Engineer: How does a nanobody grip a helical surface where greasy, flexible methionines lie among charged arginines and glutamates? That is the problem posed by this site on the periplasmic heavy metal sensor of Acidipila sp. EB88.

Target: MSPDRELEHLTKALNLSSDQQAQIKPILQDRQTQMMQIHEDTSTARPDKMAKMKSLDEASNSKLEAVLTADQKPKYEKMIADRKARMQEMRESHQNGGDAQPQ

Starting nanobody: QVQLQESGGGLVQAGGSLRLSCAASGTDVIILAMGWYRQAPGKEREFVAAITDQFITEYADSVKGRFTISRDNAKNTVYLQMNSLKPEDTAVYYCAVYAVSIGTGKSKRYWGQGTQVTVSS

Co-folded model of the target and the binder:
Amino acid sequence: MSPDRELEHLTKALNLSSDQQAQIKPILQDRQTQMMQIHEDTSTARPDKMAKMKSLDEASNSKLEAVLTADQKPKYEKMIADRKARMQEMRESHQNGGDAQPQ
Amino acid sequence: QVQLQESGGGLVQAGGSLRLSCAASGTDVIILAMGWYRQAPGKEREFVAAITDQFITEYADSVKGRFTISRDNAKNTVYLQMNSLKPEDTAVYYCAVYAVSIGTGKSKRYWGQGTQVTVSS
């Protein structure tokens, strides 16, 4: 989403200090800029784009964790894991008859 | 709270194109992912395509190369461009979004009401 809204969410979820917010903001801005550049690149095939985006996300998460305290890191990692689980649910959630009624 | 407004469905001849839109609105949420599902009569609802707030995309094999998902983060709107439509694409298409509440951190999936797409031979 926007870097400012994501920073607001992280600040509330992790109780970020003002110094941490100042360090994290450019990390989120750089990720957004680079994601947009990859997304808008018409010369790169989709599988290569997805690989670049995955690498960028992982690198950005590492930079962000370097700013976090030992108590904050597990909370951030749980946020990432929850997001991945929800995305997996989205890809798989309606391949079975459990949602189908009255079937 | 998230509300979804779908549009763009209709009747089209095989080989034609349609563009679906879904605008999401809500306060104090982050919309992490937006996508499309479809359900044909007598079949289970199936995944069509999804896109994250980081523009990472996923497609069902049956639509790869024909459908393109895109997203306008400023408007919280997802689009599905459907080209080279086949009668097998006939279904009710549902928008879905995953949103996280700022403050609580809870996530939830929200569904649109559906829009009919009919592809005639």
């Amino acid at each position: 989403m926007s870097p400012d809204r994501e920073l607001e969410h992280l600040t509330k979820a992790l109780n970020l200090s003002s110094d941490q917010q100042a360090q994290i903001k450019p990390i989120l801005q750089d990720r957004q800029t680079q994601m947009m550049q990859i997304h808008e690149d018409t010369s790169t095939a989709r599988p290569d784009k997805m690989a670049k985006m995955k690498s960028l996300d992982e690198a950005s998460n590492s930079k962000l964790e370097a700013v976090l305290t030992a108590d904050q890191k597990p909370k951030y990692e749980k946020m990432i894991a929850d997001r991945k689980a929800r995305m997996q649910e989205m890809r798989e959630s309606h391949q079975n008859g459990g949602d189908a009624q009255p079937q | 709270q998230v509300q979804l407004q779908e549009s763009g469905g209709g009747l089209v001849q095989a080989g034609g194109s349609l563009r679906l839109s879904c605008a999401a609105s809500g306060t104090d949420v982050i919309i992490l992912a937006m996508g499309w599902y479809r359900q044909a009569p007598g079949k289970e609802r199936e995944f069509v395509a999804a896109i994250t707030d980081q523009f990472i995309t996923e497609y069902a094999d049956s639509v790869k190369g024909r459908f393109t998902i895109s997203r306008d983060n400023a408007k919280n709107t997802v689009y599905l461009q459907m080209n080279s439509l086949k009668p097998e694409d006939t279904a009710v298409y549902y928008c879905a979004v995953y949103a996280v509440s700022i403050g609580t951190g809870k996530s939830k999936r929200y569904w649109g009401q559906g829009t009919q797409v009919t592809v005639s031979s």

Analyst: It has to cover the hydrophobic patches while accommodating the charges around them. All structures and outcomes here come from computation, with nothing measured experimentally. Numbering runs sequentially along each chain, without an antibody scheme.

Engineer: Take I30->Y in the binder's CDR1, where isoleucine rests on target M1 and H9.

Analyst: It ranks higher and becomes the incumbent. The tyrosine lies against target R5 and E6, although binder V29 loses its backbone hydrogen bond to R5. An aromatic ring with a polar tip probably suits these long, charged side chains.

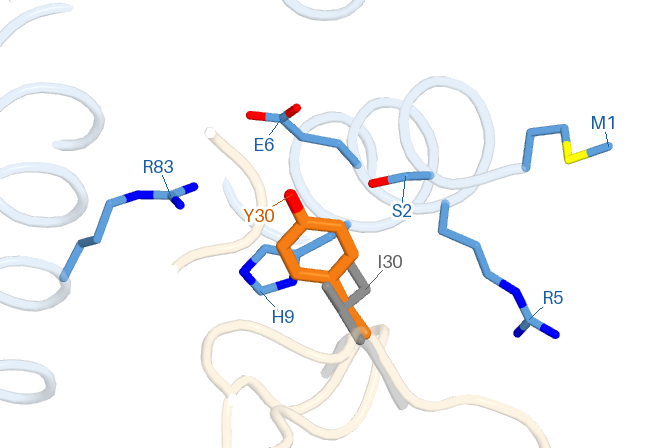
I30->Y beside target R5, E6 and H9, with the old side chain gray, the new one orange and target residues blue. Dashes in these pictures mark polar contacts in a single prediction; some don't hold up in repeat predictions, and the text doesn't count them.

Engineer: What about T52->A in CDR2? The threonine touches target M87.

Analyst: Computed binding drops sharply, and the model cannot place the nanobody reliably. Threonine may both cover the methionine and brace the loop, but without a trustworthy structure that is a guess.

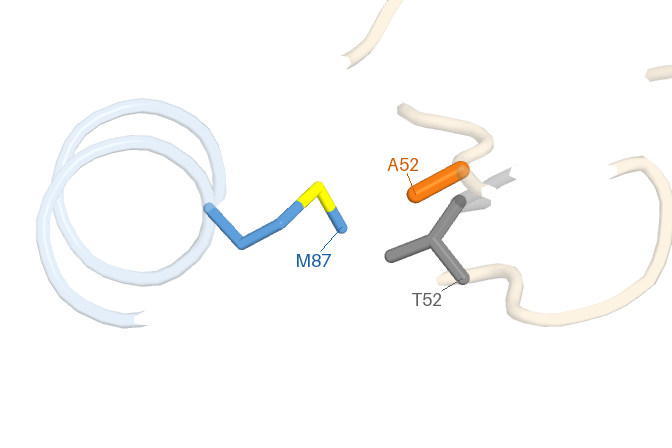
T52->A near target M87.

Engineer: And A33->V, where the CDR1 alanine meets target M90?

Analyst: The calculation favors it, so it joins Y30 in the incumbent. Valine reaches target R86, M87 and M90, apparently filling spare room beside the methionines. Binder Q54 also gains a hydrogen bond to target R31.

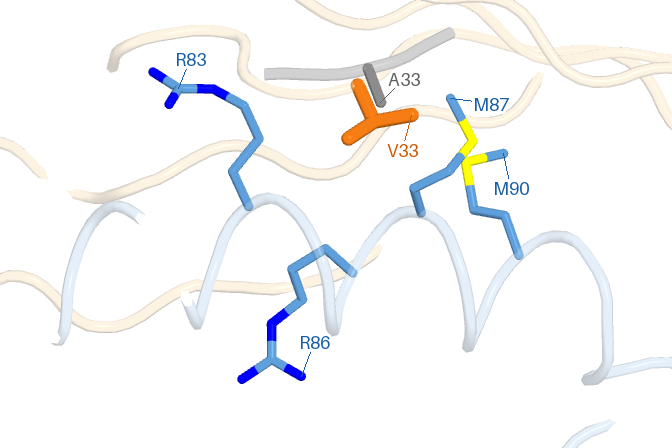
A33->V among target R86, M87 and M90.

Engineer: In CDR3, S107 hydrogen-bonds to target R86. What does S107->N do?

Analyst: The ranking is essentially unchanged, and serine stays. Asparagine leans on R86 without the bond, suggesting that the two kinds of contact are worth about the same here.

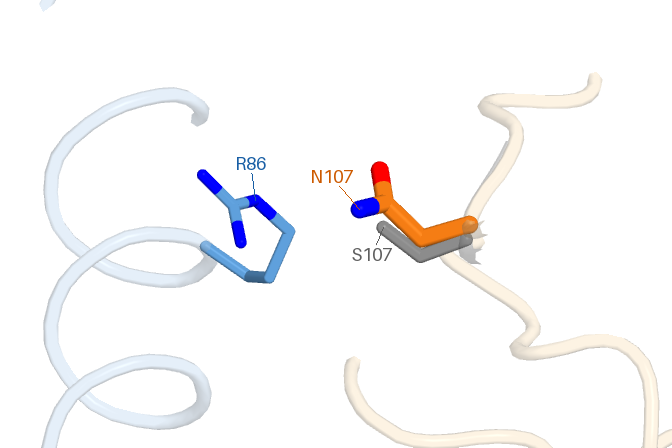
S107->N next to target R86.

Engineer: L32->S changes a CDR1 leucine lying against target R83 and R86.

Analyst: That variant is far less likely to bind, by the model. Serine makes no lasting contact, and binder T57 loses its hydrogen bonds to target R46. Leucine probably supplies a nonpolar surface for the arginines' carbon stems.

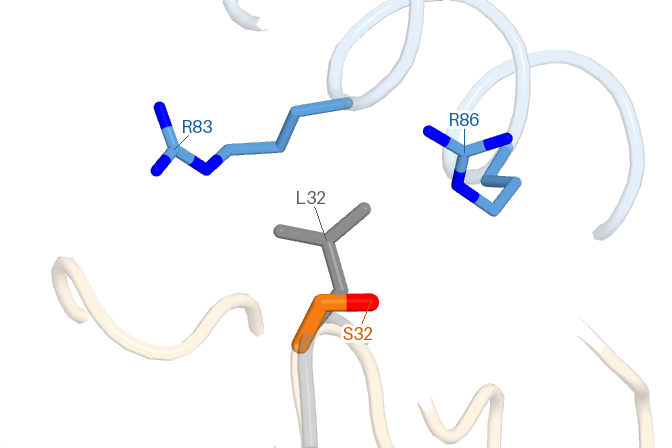
L32->S by target R83 and R86.

Engineer: How does I56->L fare? That CDR2 isoleucine touches target M53.

Analyst: It ranks lower. Leucine still reaches M53, but binder T52 leaves target M87 and T57 loses its backbone bond to R46. Moving the side chain's branch point may shift the loop.

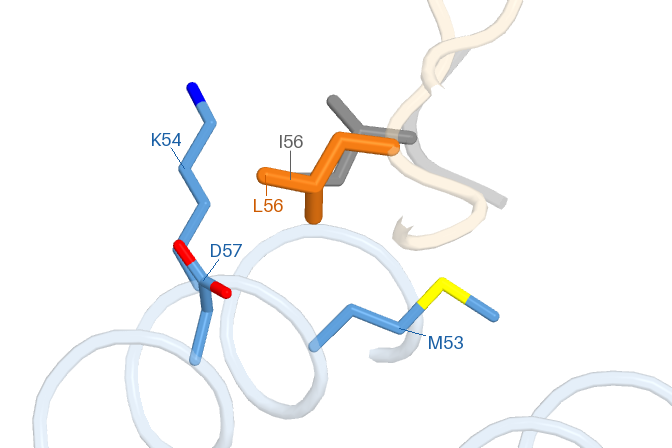
I56->L near target M53, K54 and D57.

Engineer: Now Y30->L + T57->A + Y98->F. Y30 covers target R5, E6 and H9, and T57 bonds to R46. Y98, in CDR3, lies on target R86 and M90 and bonds to E89.

Analyst: Computed binding goes down. Leucine trades E6 for M1, alanine gives up the R46 bonds, and phenylalanine keeps the packing but lacks the hydroxyl for E89. Lost polar contacts may be responsible, though no single mutation can be blamed.

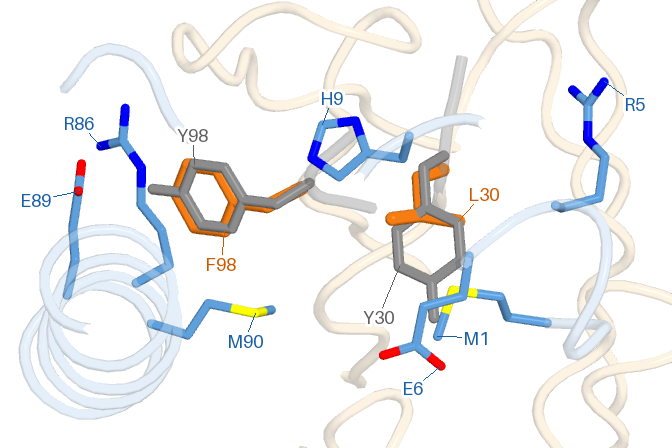
Y98->F and Y30->L, with target R86, E89, M90, R5, E6 and H9.

Engineer: Consider Y30->L + Q54->L + R109->L. Y30 sits as before, CDR2's Q54 bonds to target R31 and touches R83, and CDR3's R109 grazes target E89 and D99.

Analyst: The calculation disfavors the set. L30 again loses E6, L54 meets R31 and M35 without a hydrogen bond, and L109 only skims the target. The shared Y30->L is a suspect, but it is not isolated.

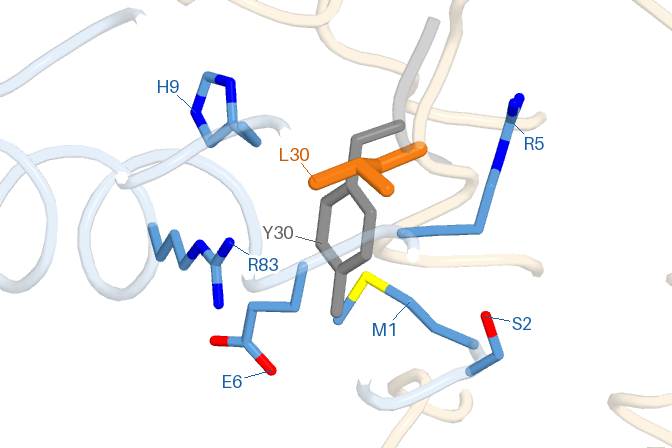
Y30->L near target M1, R5, E6 and H9.

Engineer: What happens with A50->W? This CDR2 alanine sits against target M87 and M90.

Analyst: It ranks much lower. Tryptophan contacts M87 and R91, while it and binder F47 are both off M90, and L32 and V33 lose target R86. The ring seems too bulky, prying neighboring contacts apart.

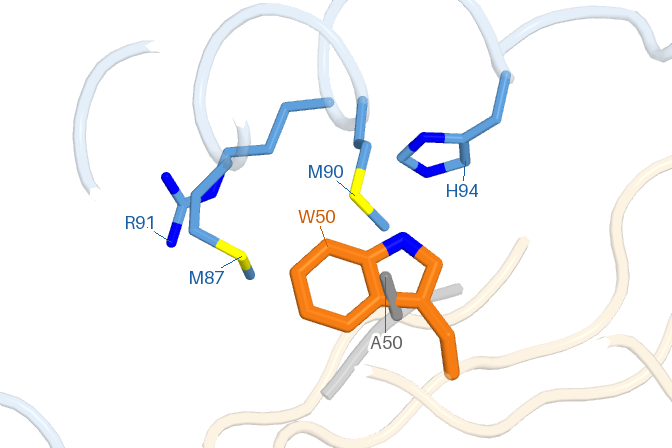
A50->W among target M87, M90 and R91.

Engineer: Next is Y30->L + L32->M + E58->K. Y30 and L32 hold their earlier contacts, and CDR2's E58 touches target M87 and forms a salt bridge with R91.

Analyst: Computed binding falls steeply. L30 makes only glancing contact, methionine retains R83 and R86, and lysine puts a positive charge beside R91. Turning attraction into repulsion is a plausible cause, though the other mutations may contribute.

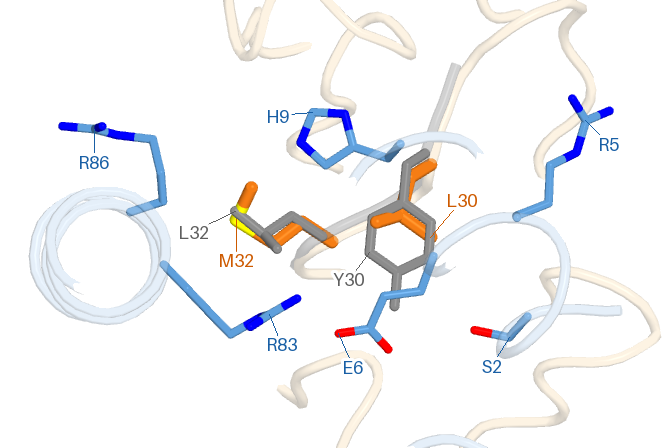
Y30->L and L32->M, with target R5, E6, H9, R83 and R86.

Engineer: And Q54->L + G105->Q + K108->R? Q54 bonds to target R31 and touches R83, while the two CDR3 residues have no stable contact.

Analyst: By the model, this variant is more likely to bind, and all three mutations enter the incumbent. Leucine lies along R31 and R83, glutamine hydrogen-bonds to target K78, and R108 makes no steady contact. The added CDR3 bond may help, but credit cannot be divided, especially as Q54->L also appeared in a disfavored variant.

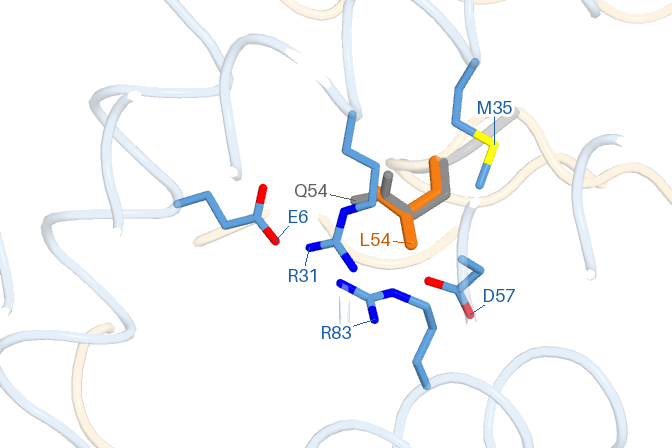
Q54->L beside target R31, M35 and R83.

Engineer: Try F55->G + I56->A + G103->D. In CDR2, F55 covers target M35, M36 and H39, and I56 brushes M50, M53 and M87. In CDR3, G103's backbone bonds to target H9.

Analyst: The calculation strongly disfavors it. G55 only grazes M35, A56 M87, and D103 K12, while binder T57 loses its R46 bonds. Stripping hydrophobic cover from the methionines probably hurts, though the mutations are confounded.

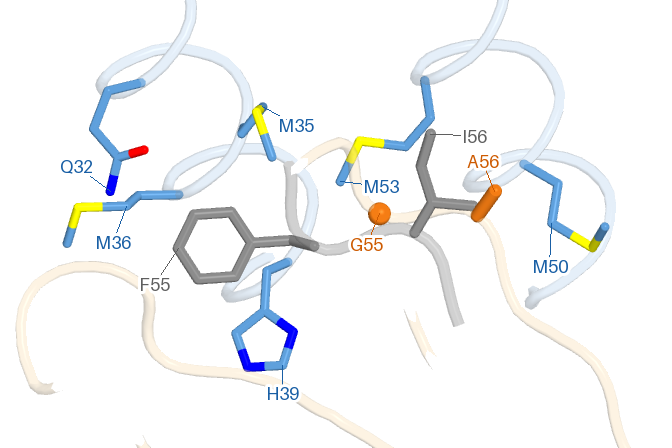
F55->G and I56->A near target M35, M36, H39, M50 and M53.

Engineer: What about G103->S alone, at that same contact with H9?

Analyst: Computed binding holds about level, so glycine remains. Serine loses the bond and just brushes target K12, but binder Q105 now bonds to H9, perhaps compensating.

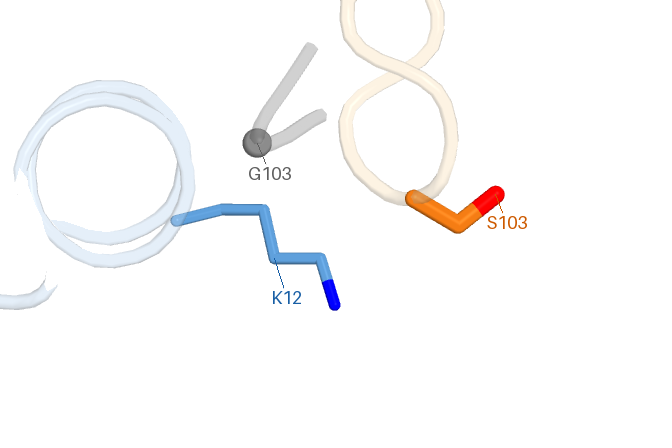
G103->S near target K12, with the old binder overlaid on the new pose.

Engineer: And T57->A by itself? Threonine bonds to target R46 through both backbone and side chain.

Analyst: It ranks about the same and is not carried forward. Alanine keeps the backbone bond, so the hydroxyl looks dispensable. That makes it a weaker suspect in the earlier combination, although the background differs.

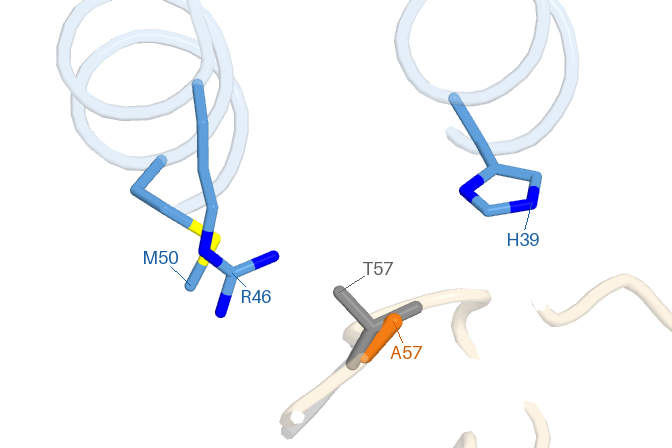
T57->A beside target H39, R46 and M50.

Engineer: Take L32->V + Y98->N + V100->P. L32 now touches target R86, Y98 spans R86, E89 and M90, and CDR3's V100 rests on H9.

Analyst: Computed binding declines. Valine keeps R86 and proline reaches H9 and R86, but asparagine loses E89, including the hydrogen bond. Both variants lacking that bond rank lower, which is suggestive, though each carries other mutations.

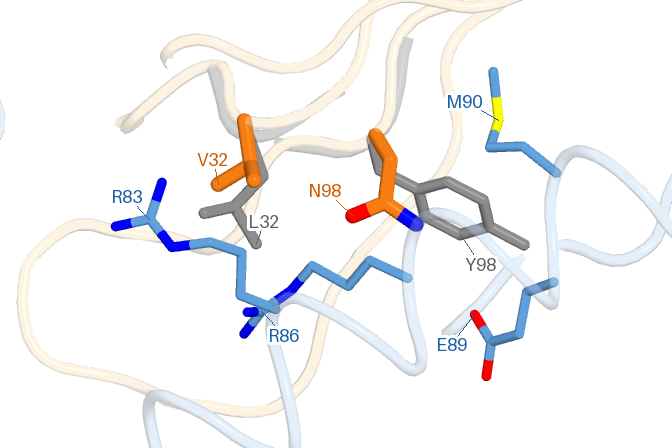
Y98->N and L32->V, with target R83, R86, E89 and M90.

Engineer: How about G35->V + I51->V + G103->A? CDR1's G35 grazes target M90, CDR2's I51 grazes H39 and M87, and G103 bonds to H9.

Analyst: The model finds it less likely to bind. V35 presses on M90 while binder Y37 loses its packing there, V51 has no steady contact, and A103 only skims K12. Crowding at M90 is one possible explanation.

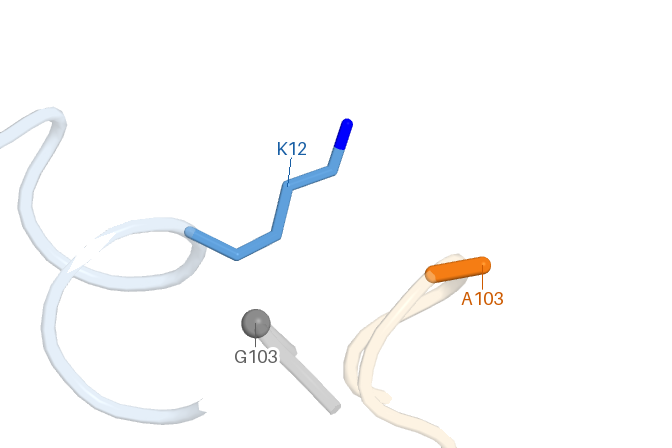
G103->A near target K12, with the old binder overlaid on the new pose.

Engineer: Which design comes out best overall?

Analyst: The one carrying I30->Y + A33->V + Q54->L + G105->Q + K108->R. It ranks far above the start, with a confidently predicted interface.

Final nanobody: QVQLQESGGGLVQAGGSLRLSCAASGTDVYILVMGWYRQAPGKEREFVAAITDLFITEYADSVKGRFTISRDNAKNTVYLQMNSLKPEDTAVYYCAVYAVSIGTQKSRRYWGQGTQVTVSS

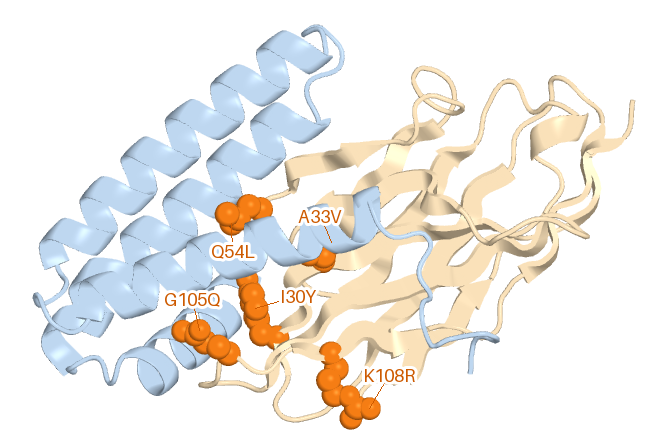
The final complex, with the target pale blue, the binder pale orange and the changed side chains as orange spheres.

Engineer: So what does this target want from a binder?

Analyst: The predictions favor a close fit around target M87 and M90: valine at binder position 33, a small residue at 50 and threonine at 52, flanked by framework Y37 and F47. They favor a hydrophobic side chain at 32 against target R86, isoleucine over leucine at 56, and tyrosine at 30 over target R5, E6 and H9.

Evidence from combined mutations, which is weaker, supports binder F55 on target M35 and M36, E58 paired with R91, Y98 bonded to E89, and L54 with Q105 reaching R31 and K78. Binder positions 57, 103 and 107 tolerate the modest single changes tried. The calculations argue against great bulk at 50, against serine at 32 or alanine at 52, and probably against a positive charge facing target R91.